Q: The target is a HEPN domain-containing protein from Pyrococcus: MPSRAERVNQMNPSKFIQKLKEFVVSKNYELDEVFIRRAISALYFSLFIFWANKKYFLENRPGQGSNQDYFPFRMFLQDMISSALDREIIFLHVYRVASDHYALNPTIVKIYGEEKRIIGKKKIEVKIDREALKKAIDSAEEILKALTNEDFSN
The starting design is a 65-residue minibinder: MKEEKKKELKKVLAKLFKENVKAELRFFKDFESSTKNPSHKKLIKEEIKVSKKDPEKFMKQLEKL

Folding the sequences together gives this model.
């Protein structure tokens, strides 16, 4: 039977990012906020699941010994910041929160708890539009590039 | 862009979105079942509830583009 990591690892972040980029860059499509929100959320989670397969499950198995990080989202955020991808991951993290947890047309995302300490801000202004999706795609490409290099084997 | 290529790109993208939603739900359900921490279980259940979208409604919207 395939392991949990093998099942999660079947996600295809490279092709999704490429096709989404083609769709957005073509300018042949009017994008509404619902599409943009779903796209940003999918960008974030495709990268998160890819990262989890390559690093989180090898280092911090659920129930095995990582007593300081209960949620892999915080580890993903910290790991990307440690890899000098702070602008990219903070943008994706905040816009994913806006996309999944806020009512339409949000203007501010509030940052709570440990994420406030890691990000260094208690609120961040947002605007969910075509330019935000373009920036999310660019950020996702930079993160995927780092995740596919050998930097994460150390 | 030709209308045939536009339709094909939308088809491929719709399929990839469906695959992403399935993988996200599978990941969260697997994580929920394996964690021993009750507060983590609660947060994961909320993520599943919030992240659960109506994929058929979304696909219909994508076809309109």
């Amino acid at each position: 039977m395939p392991s949990r990591a093998e099942r999660v690892n079947q996600m295809n972040p490279s092709k999704f990012i490429q096709k989404l980029k083609e769709f957005v860059v073509s300018k042949n499509y009017e994008l509404d906020e619902v599409f943009i929100r779903r796209a940003i959320s999918a960008l974030y989670f495709s990268l998160f699941i890819f990262w989890a397969n390559k690093k989180y499950f090898l280092e911090n198995r659920p129930g095995q010994g990582s007593n300081q990080d209960y949620f892999p989202f915080r580890m993903f955020l910290q790991d990307m910041i440690s890899s000098a991808l702070d602008r990219e991951i903070i943008f994706l993290h905040v816009y994913r929160v806006a996309s999944d947890h806020y009512a339409l047309n949000p203007t501010i995302v509030k940052i709570y708890g440990e994420e406030k300490r890691i990000i260094g801000k208690k609120k961040i202004e947002v605007k969910i539009d075509r330019e935000a999706l373009k920036k999310a795609i660019d950020s996702a490409e930079e993160i995927l590039k780092a995740l596919t290099n050998e930097d994460f084997s150390n | 862009m030709k209308e045939e290529k536009k339709k094909e790109l939308k088809k491929v993208l719709a399929k990839l979105f469906k695959e992403n939603v399935k993988a996200e739900l599978r990941f969260f359900k697997d994580f929920e079942s394996s964690t021993k921490n009750p507060s983590h279980k609660k947060l994961i259940k909320e993520e599943i509830k919030v992240s659960k979208k109506d994929p058929e409604k979304f696909m219909k919207q994508l076809e309109k583009l």
What does the site look like?

A: The structures and binding effects described here are all predictions, not experimental findings. The binder lays two helices across a mostly helical surface. Helix 1 covers the target's Phe16, Phe23, Phe45 and Phe48, while helix 2 meets its Phe35, Phe71 and Phe73 and the charged Arg38, Arg96 and Asp100.

Q: What does F27V do in helix 1?

A: Predicted affinity decreases sharply. The binder's Phe27 reaches the target's Val8, Phe48, Ile49, Ala52 and Phe57, whereas valine keeps only Ile49. Binder Phe31 picks up some of that surface, but apparently too little to replace the ring.

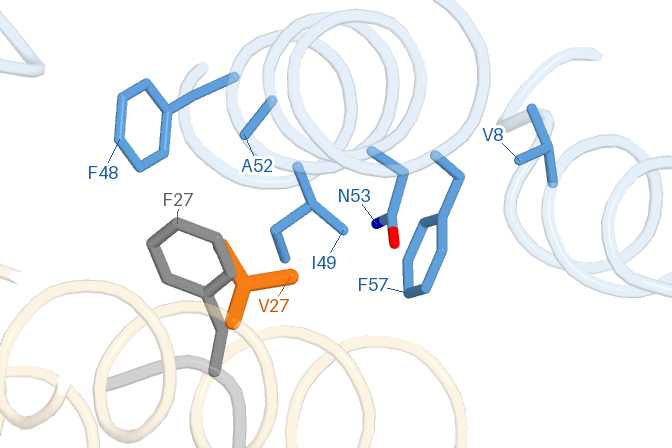
F27V, with the old side chain gray, the new one orange, and target residues including Phe48, Ile49 and Phe57 blue. In every panel, a dashed line is a polar contact in that particular model; the discussion ignores those that don't recur across predictions.

Q: And N20F, on the same helix?

A: It is expected to hurt. Binder Asn20 only grazes the target's Met11, Phe16 and Ala42. Phenylalanine settles against target Met11 and Ser46, but binder Phe17 loses target Ala39, so the bulky ring may disturb nearby packing.

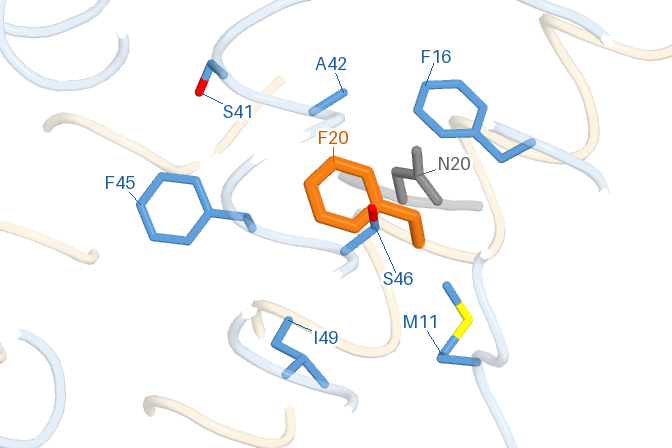
N20F beside target Met11, Phe16, Ala42 and Ser46.

Q: What about L43Y+V50I+L65V?

A: Predicted affinity is about the same, so the starting design stays. Binder Tyr43 keeps leucine's contact with target Phe71 and adds Phe73. However, binder Ile50 sits more loosely than valine against target Asp100 and His101, and binder Val65 gives up target Leu31 and Phe35. Gains and losses may cancel.

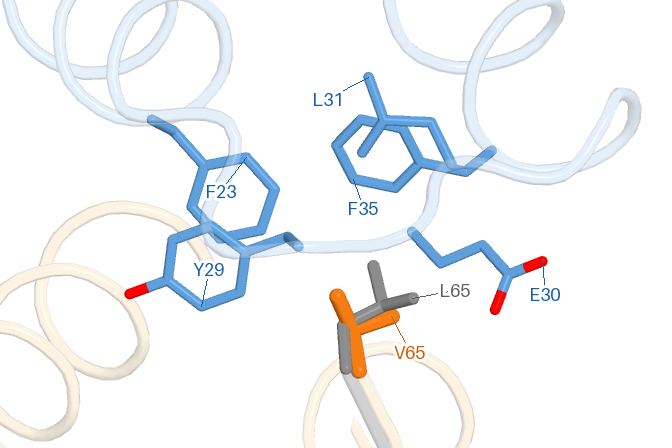
L65V near target Phe23, Tyr29, Leu31 and Phe35.

Q: How does E24R+D54H+L65E fare?

A: It is computed to be favorable and becomes the best design so far. Binder Arg24 lies against target Phe45, as glutamate does, and adds Ile49 and a hydrogen bond to Ser41, despite the target's positive Arg38 nearby. Neither His54 nor Glu65 of the binder holds a steady contact, so the terminal leucine's packing is lost. Binder Asn20 gains hydrogen bonds to target Ser46 and the Ala42 backbone. Arg24 is a plausible contributor, but no swap is isolated.

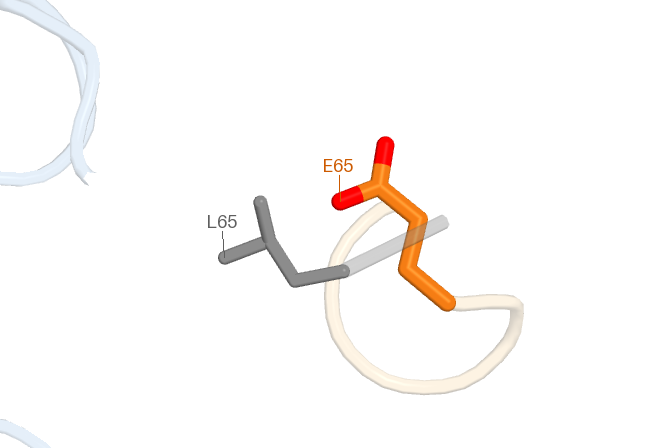
L65E, with the old binder laid onto the new pose and no target residue close enough to draw.

Q: What does S34Q do on that design?

A: Predicted binding is essentially unchanged, and the swap is dropped. Neither serine nor glutamine at this helix 1 position holds on to the target.

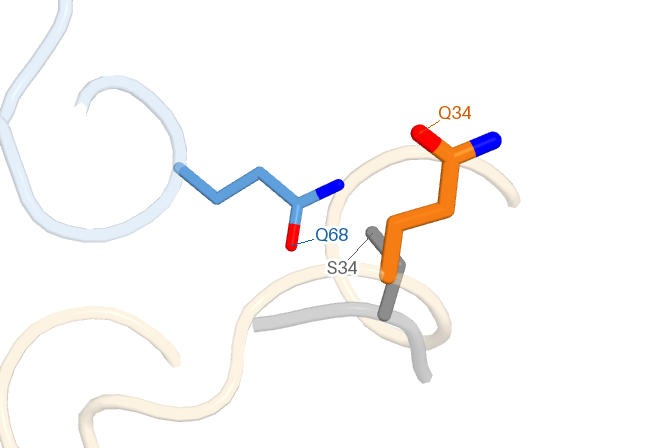
S34Q with target Gln68.

Q: And A23W?

A: It is computed to be neutral, so alanine stays. Binder Ala23 already touches target Met11. Tryptophan adds target Gln10, while binder Leu62 loses target Phe23. The extra bulk seems tolerated without being useful.

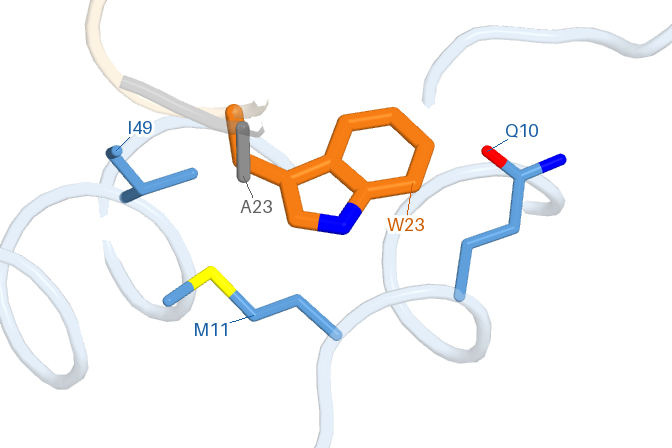
A23W beside target Gln10, Met11 and Ile49.

Q: What happens with N20I?

A: Predicted affinity increases, and the swap is carried forward. The binder trades asparagine's hydrogen bonds for packing against target Phe16, Ala42, Phe45 and Ser46, and its Arg24 gains a salt bridge to target Asp100. Given the N20F result, this largely nonpolar pocket seems to suit a compact hydrophobic side chain, although the two swaps start from different designs.

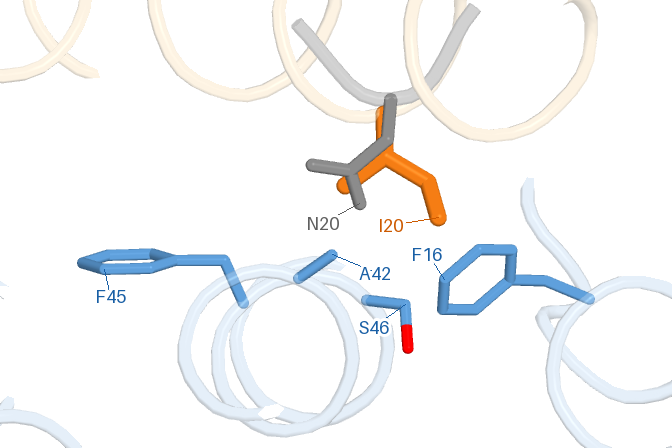
N20I among target Phe16, Ala42, Phe45 and Ser46.

Q: What about E65D, at the binder's C-terminus?

A: The design is far less likely to bind, by the model. In the best design so far, binder Glu65 now rests on target Phe23, forms a salt bridge with Lys27 and hydrogen-bonds to the Asp32 backbone. Aspartate is one carbon shorter and may not reach. The variant has no reliable placement, though, and lost reach hardly explains so large a drop when Glu65 lacks steady contacts in an earlier design.

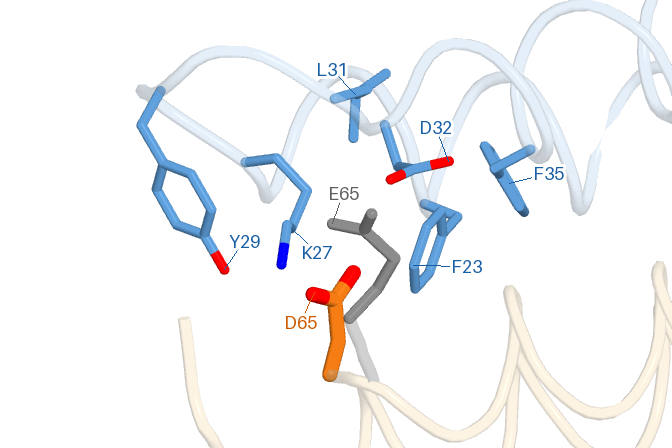
E65D laid onto the earlier design's pose, near target Phe23, Lys27 and Asp32.

Q: What does S34Q do with binder Ile20 in place?

A: This time it is expected to help, and it is kept. Binder residue 34 still has no steady partner, and the only gain is binder Ala23 returning to target Met11. The contacts don't really explain the result.

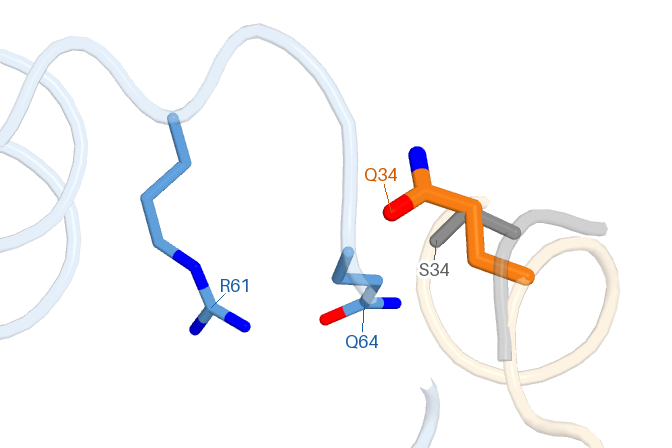
S34Q with target Arg61 and Gln64.

Q: How about L13R+N37H+V50T?

A: The combination is computed to be strongly unfavorable, with no dependable bound structure. Before the swaps, binder Leu13 nestles among target Phe16, Lys19, Leu20 and Phe23, the binder's loop residue Asn37 has no steady contact, and its Val50 meets target Asp100 and His101. Placing a charge in Leu13's hydrophobic patch is the likeliest problem, though the other swaps could share the blame.

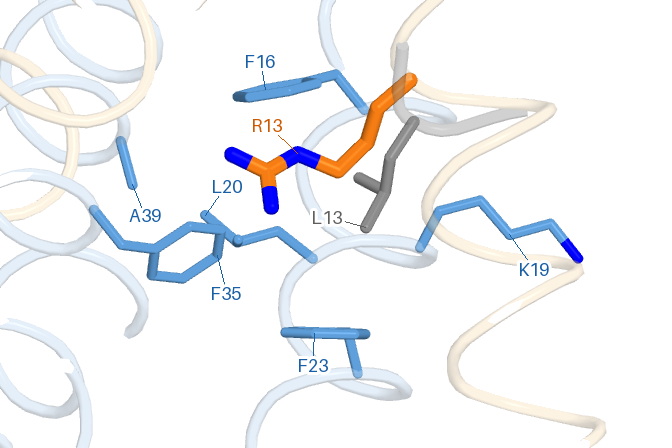
L13R laid onto the earlier design's pose, among target Phe16, Lys19, Leu20 and Phe23.

Q: And F27V on the best design so far?

A: Predicted affinity decreases. Here binder Phe27 covers target Phe48, Ile49, Ala52 and Pro72, and valine again retains just Ile49. Binder Phe31 gains target Phe48 and Tyr56 but leaves Phe71, which looks like incomplete compensation.

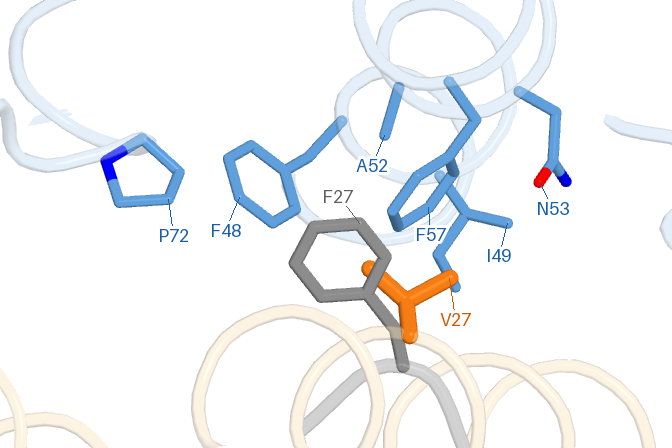
F27V near target Phe48, Ile49, Ala52 and Pro72.

Q: What does L9I+F17Y+F58Q do?

A: It is expected to hurt badly and is not kept. The variant cannot be placed on the target with confidence. Beforehand, binder Leu9 meets target Lys19, Glu22 and Phe23, binder Phe17 rests on target Arg38 and Ala42, and binder Phe58, on helix 2, covers target Phe35 and Arg38. Added polarity at the two aromatic positions may spoil the packing, but the swaps cannot be separated.

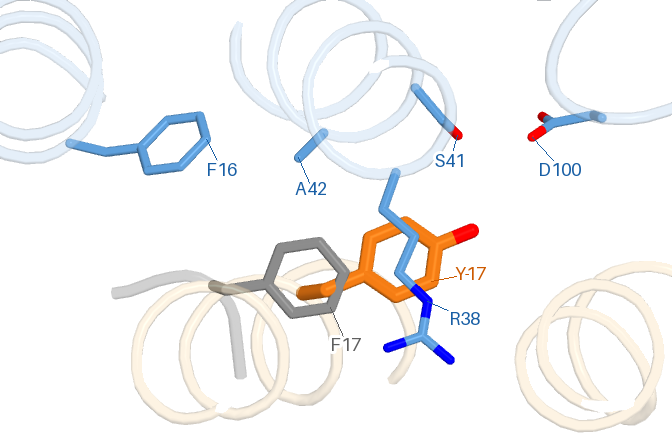
F17Y near target Phe16, Arg38 and Ala42.

Q: What about F27V+K57E+Q61A?

A: This design is more likely to bind, by the model, and all three swaps are carried forward. On helix 2, binder Lys57 only brushes target Val34 and Arg38, whereas Glu57 forms a salt bridge with that arginine. Binder Ala61 keeps glutamine's contacts with target Val34 and Phe35, and binder Val27 touches target Ile49 and Phe57. Since F27V alone is computed to be unfavorable on the same design, the gain presumably depends on one or both of its companions. Turning a like charge into an opposite one is the clearest candidate.

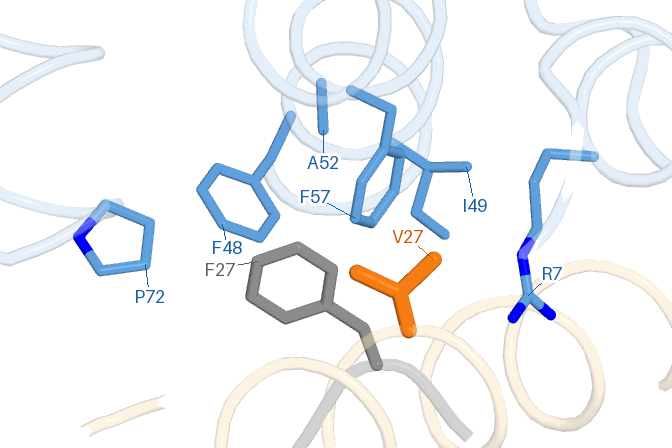
F27V beside target Phe48, Ile49 and Phe57.

Q: How does F28M fare?

A: Predicted affinity holds steady, and phenylalanine stays. Binder Phe28 lies against target Phe45 and Phe73, while methionine keeps Phe73 and exchanges Phe45 for Phe48. A flexible nonpolar chain can apparently stand in for the ring.

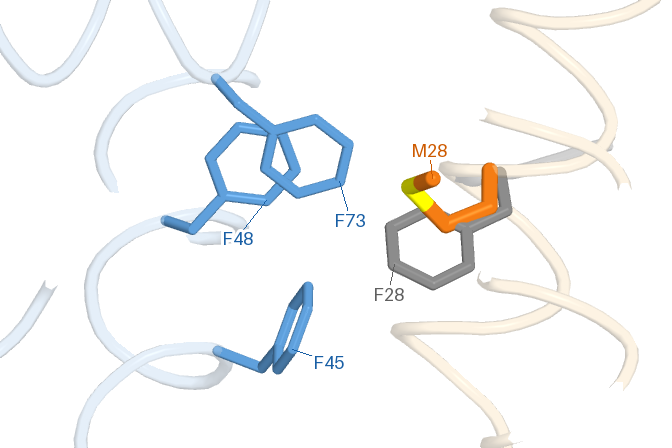
F28M among target Phe45, Phe48 and Phe73.

Q: What does M1I+F31M+N37Q do?

A: It is computed to be neutral and is not kept. Binder Met31 preserves the ring's contacts with target Phe48, Tyr56, Phe57 and Pro72. Binder Ile1 loses target Ser26, and binder Gln37 loses only glancing contacts, so those loop positions seem to matter little.

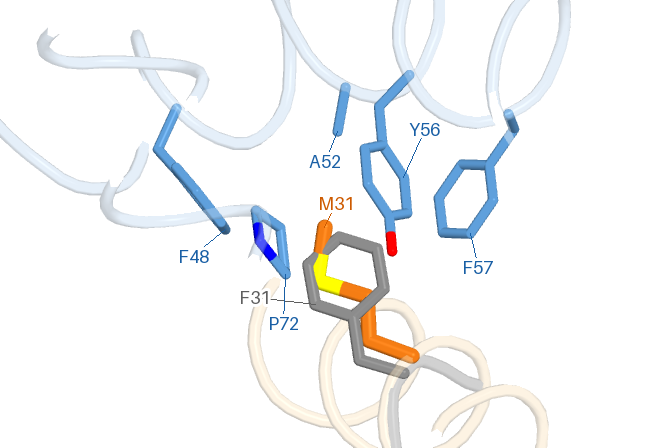
F31M among target Phe48, Tyr56, Phe57 and Pro72.

Q: And A23E+D30K+L43F?

A: Predicted affinity barely moves, and these swaps are dropped too. Binder Glu23 keeps alanine's contacts with target Met11 and Ile49, and binder Lys30 leans more firmly than aspartate on target Phe57. Binder Phe43 adds target Phe73 as binder Glu47 loses it, perhaps an even exchange.

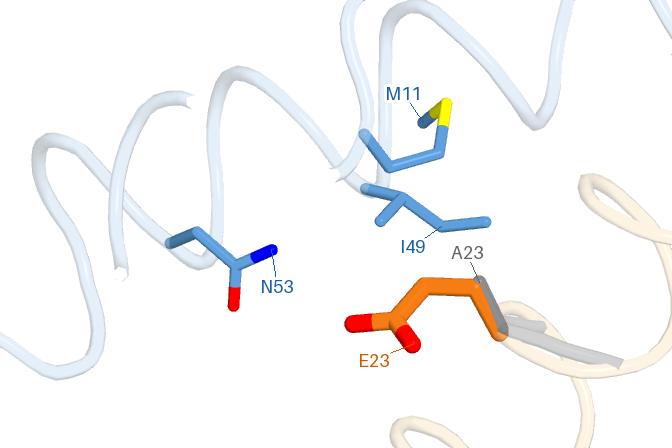
A23E beside target Met11, Ile49 and Asn53.

Q: Which design is best overall?

A: It carries N20I+E24R+F27V+S34Q+D54H+K57E+Q61A+L65E. Its interface is confidently modelled, and it is predicted to bind far better than the start: MKEEKKKELKKVLAKLFKEIVKARLRVFKDFESQTKNPSHKKLIKEEIKVSKKHPEEFMKALEKE

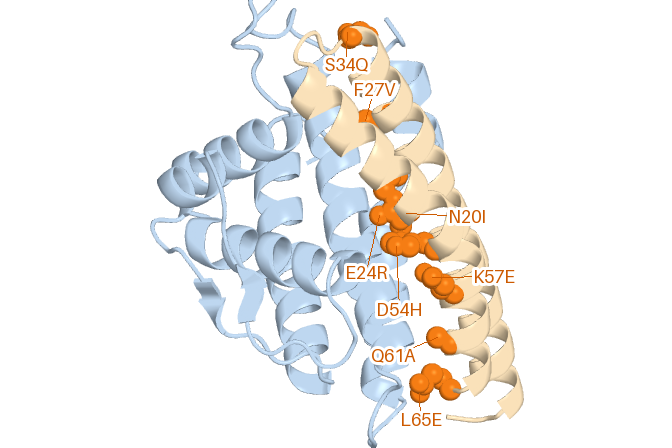
The final complex, with the target pale blue, the binder pale orange and side chains that differ from the start as orange spheres.

Q: What does this target want from a binder?

A: The predictions favor a hydrophobic stripe along helix 1. Binder Leu9, Leu13, Leu16 and Phe17 cover the region around target Phe16 and Phe23, with compact isoleucine at binder position 20. Binder positions 28 and 31 take phenylalanine or methionine against the target's aromatic cluster. On helix 2, binder Leu43 and Ile44 cover target Phe71, and binder Phe58 and Leu62 cover target Phe35.

Around that core, the predictions favor complementary polar groups: binder Arg24 by target Ser41, and binder Glu47, Glu57 and Glu65 facing target Arg96, Arg38 and Lys27, respectively. They disfavor phenylalanine at binder position 20, aspartate at 65, and shrinking Phe27 to valine on its own. Charge or added polarity at 13, 17 and 58 also looks risky, though that evidence comes only from combined swaps.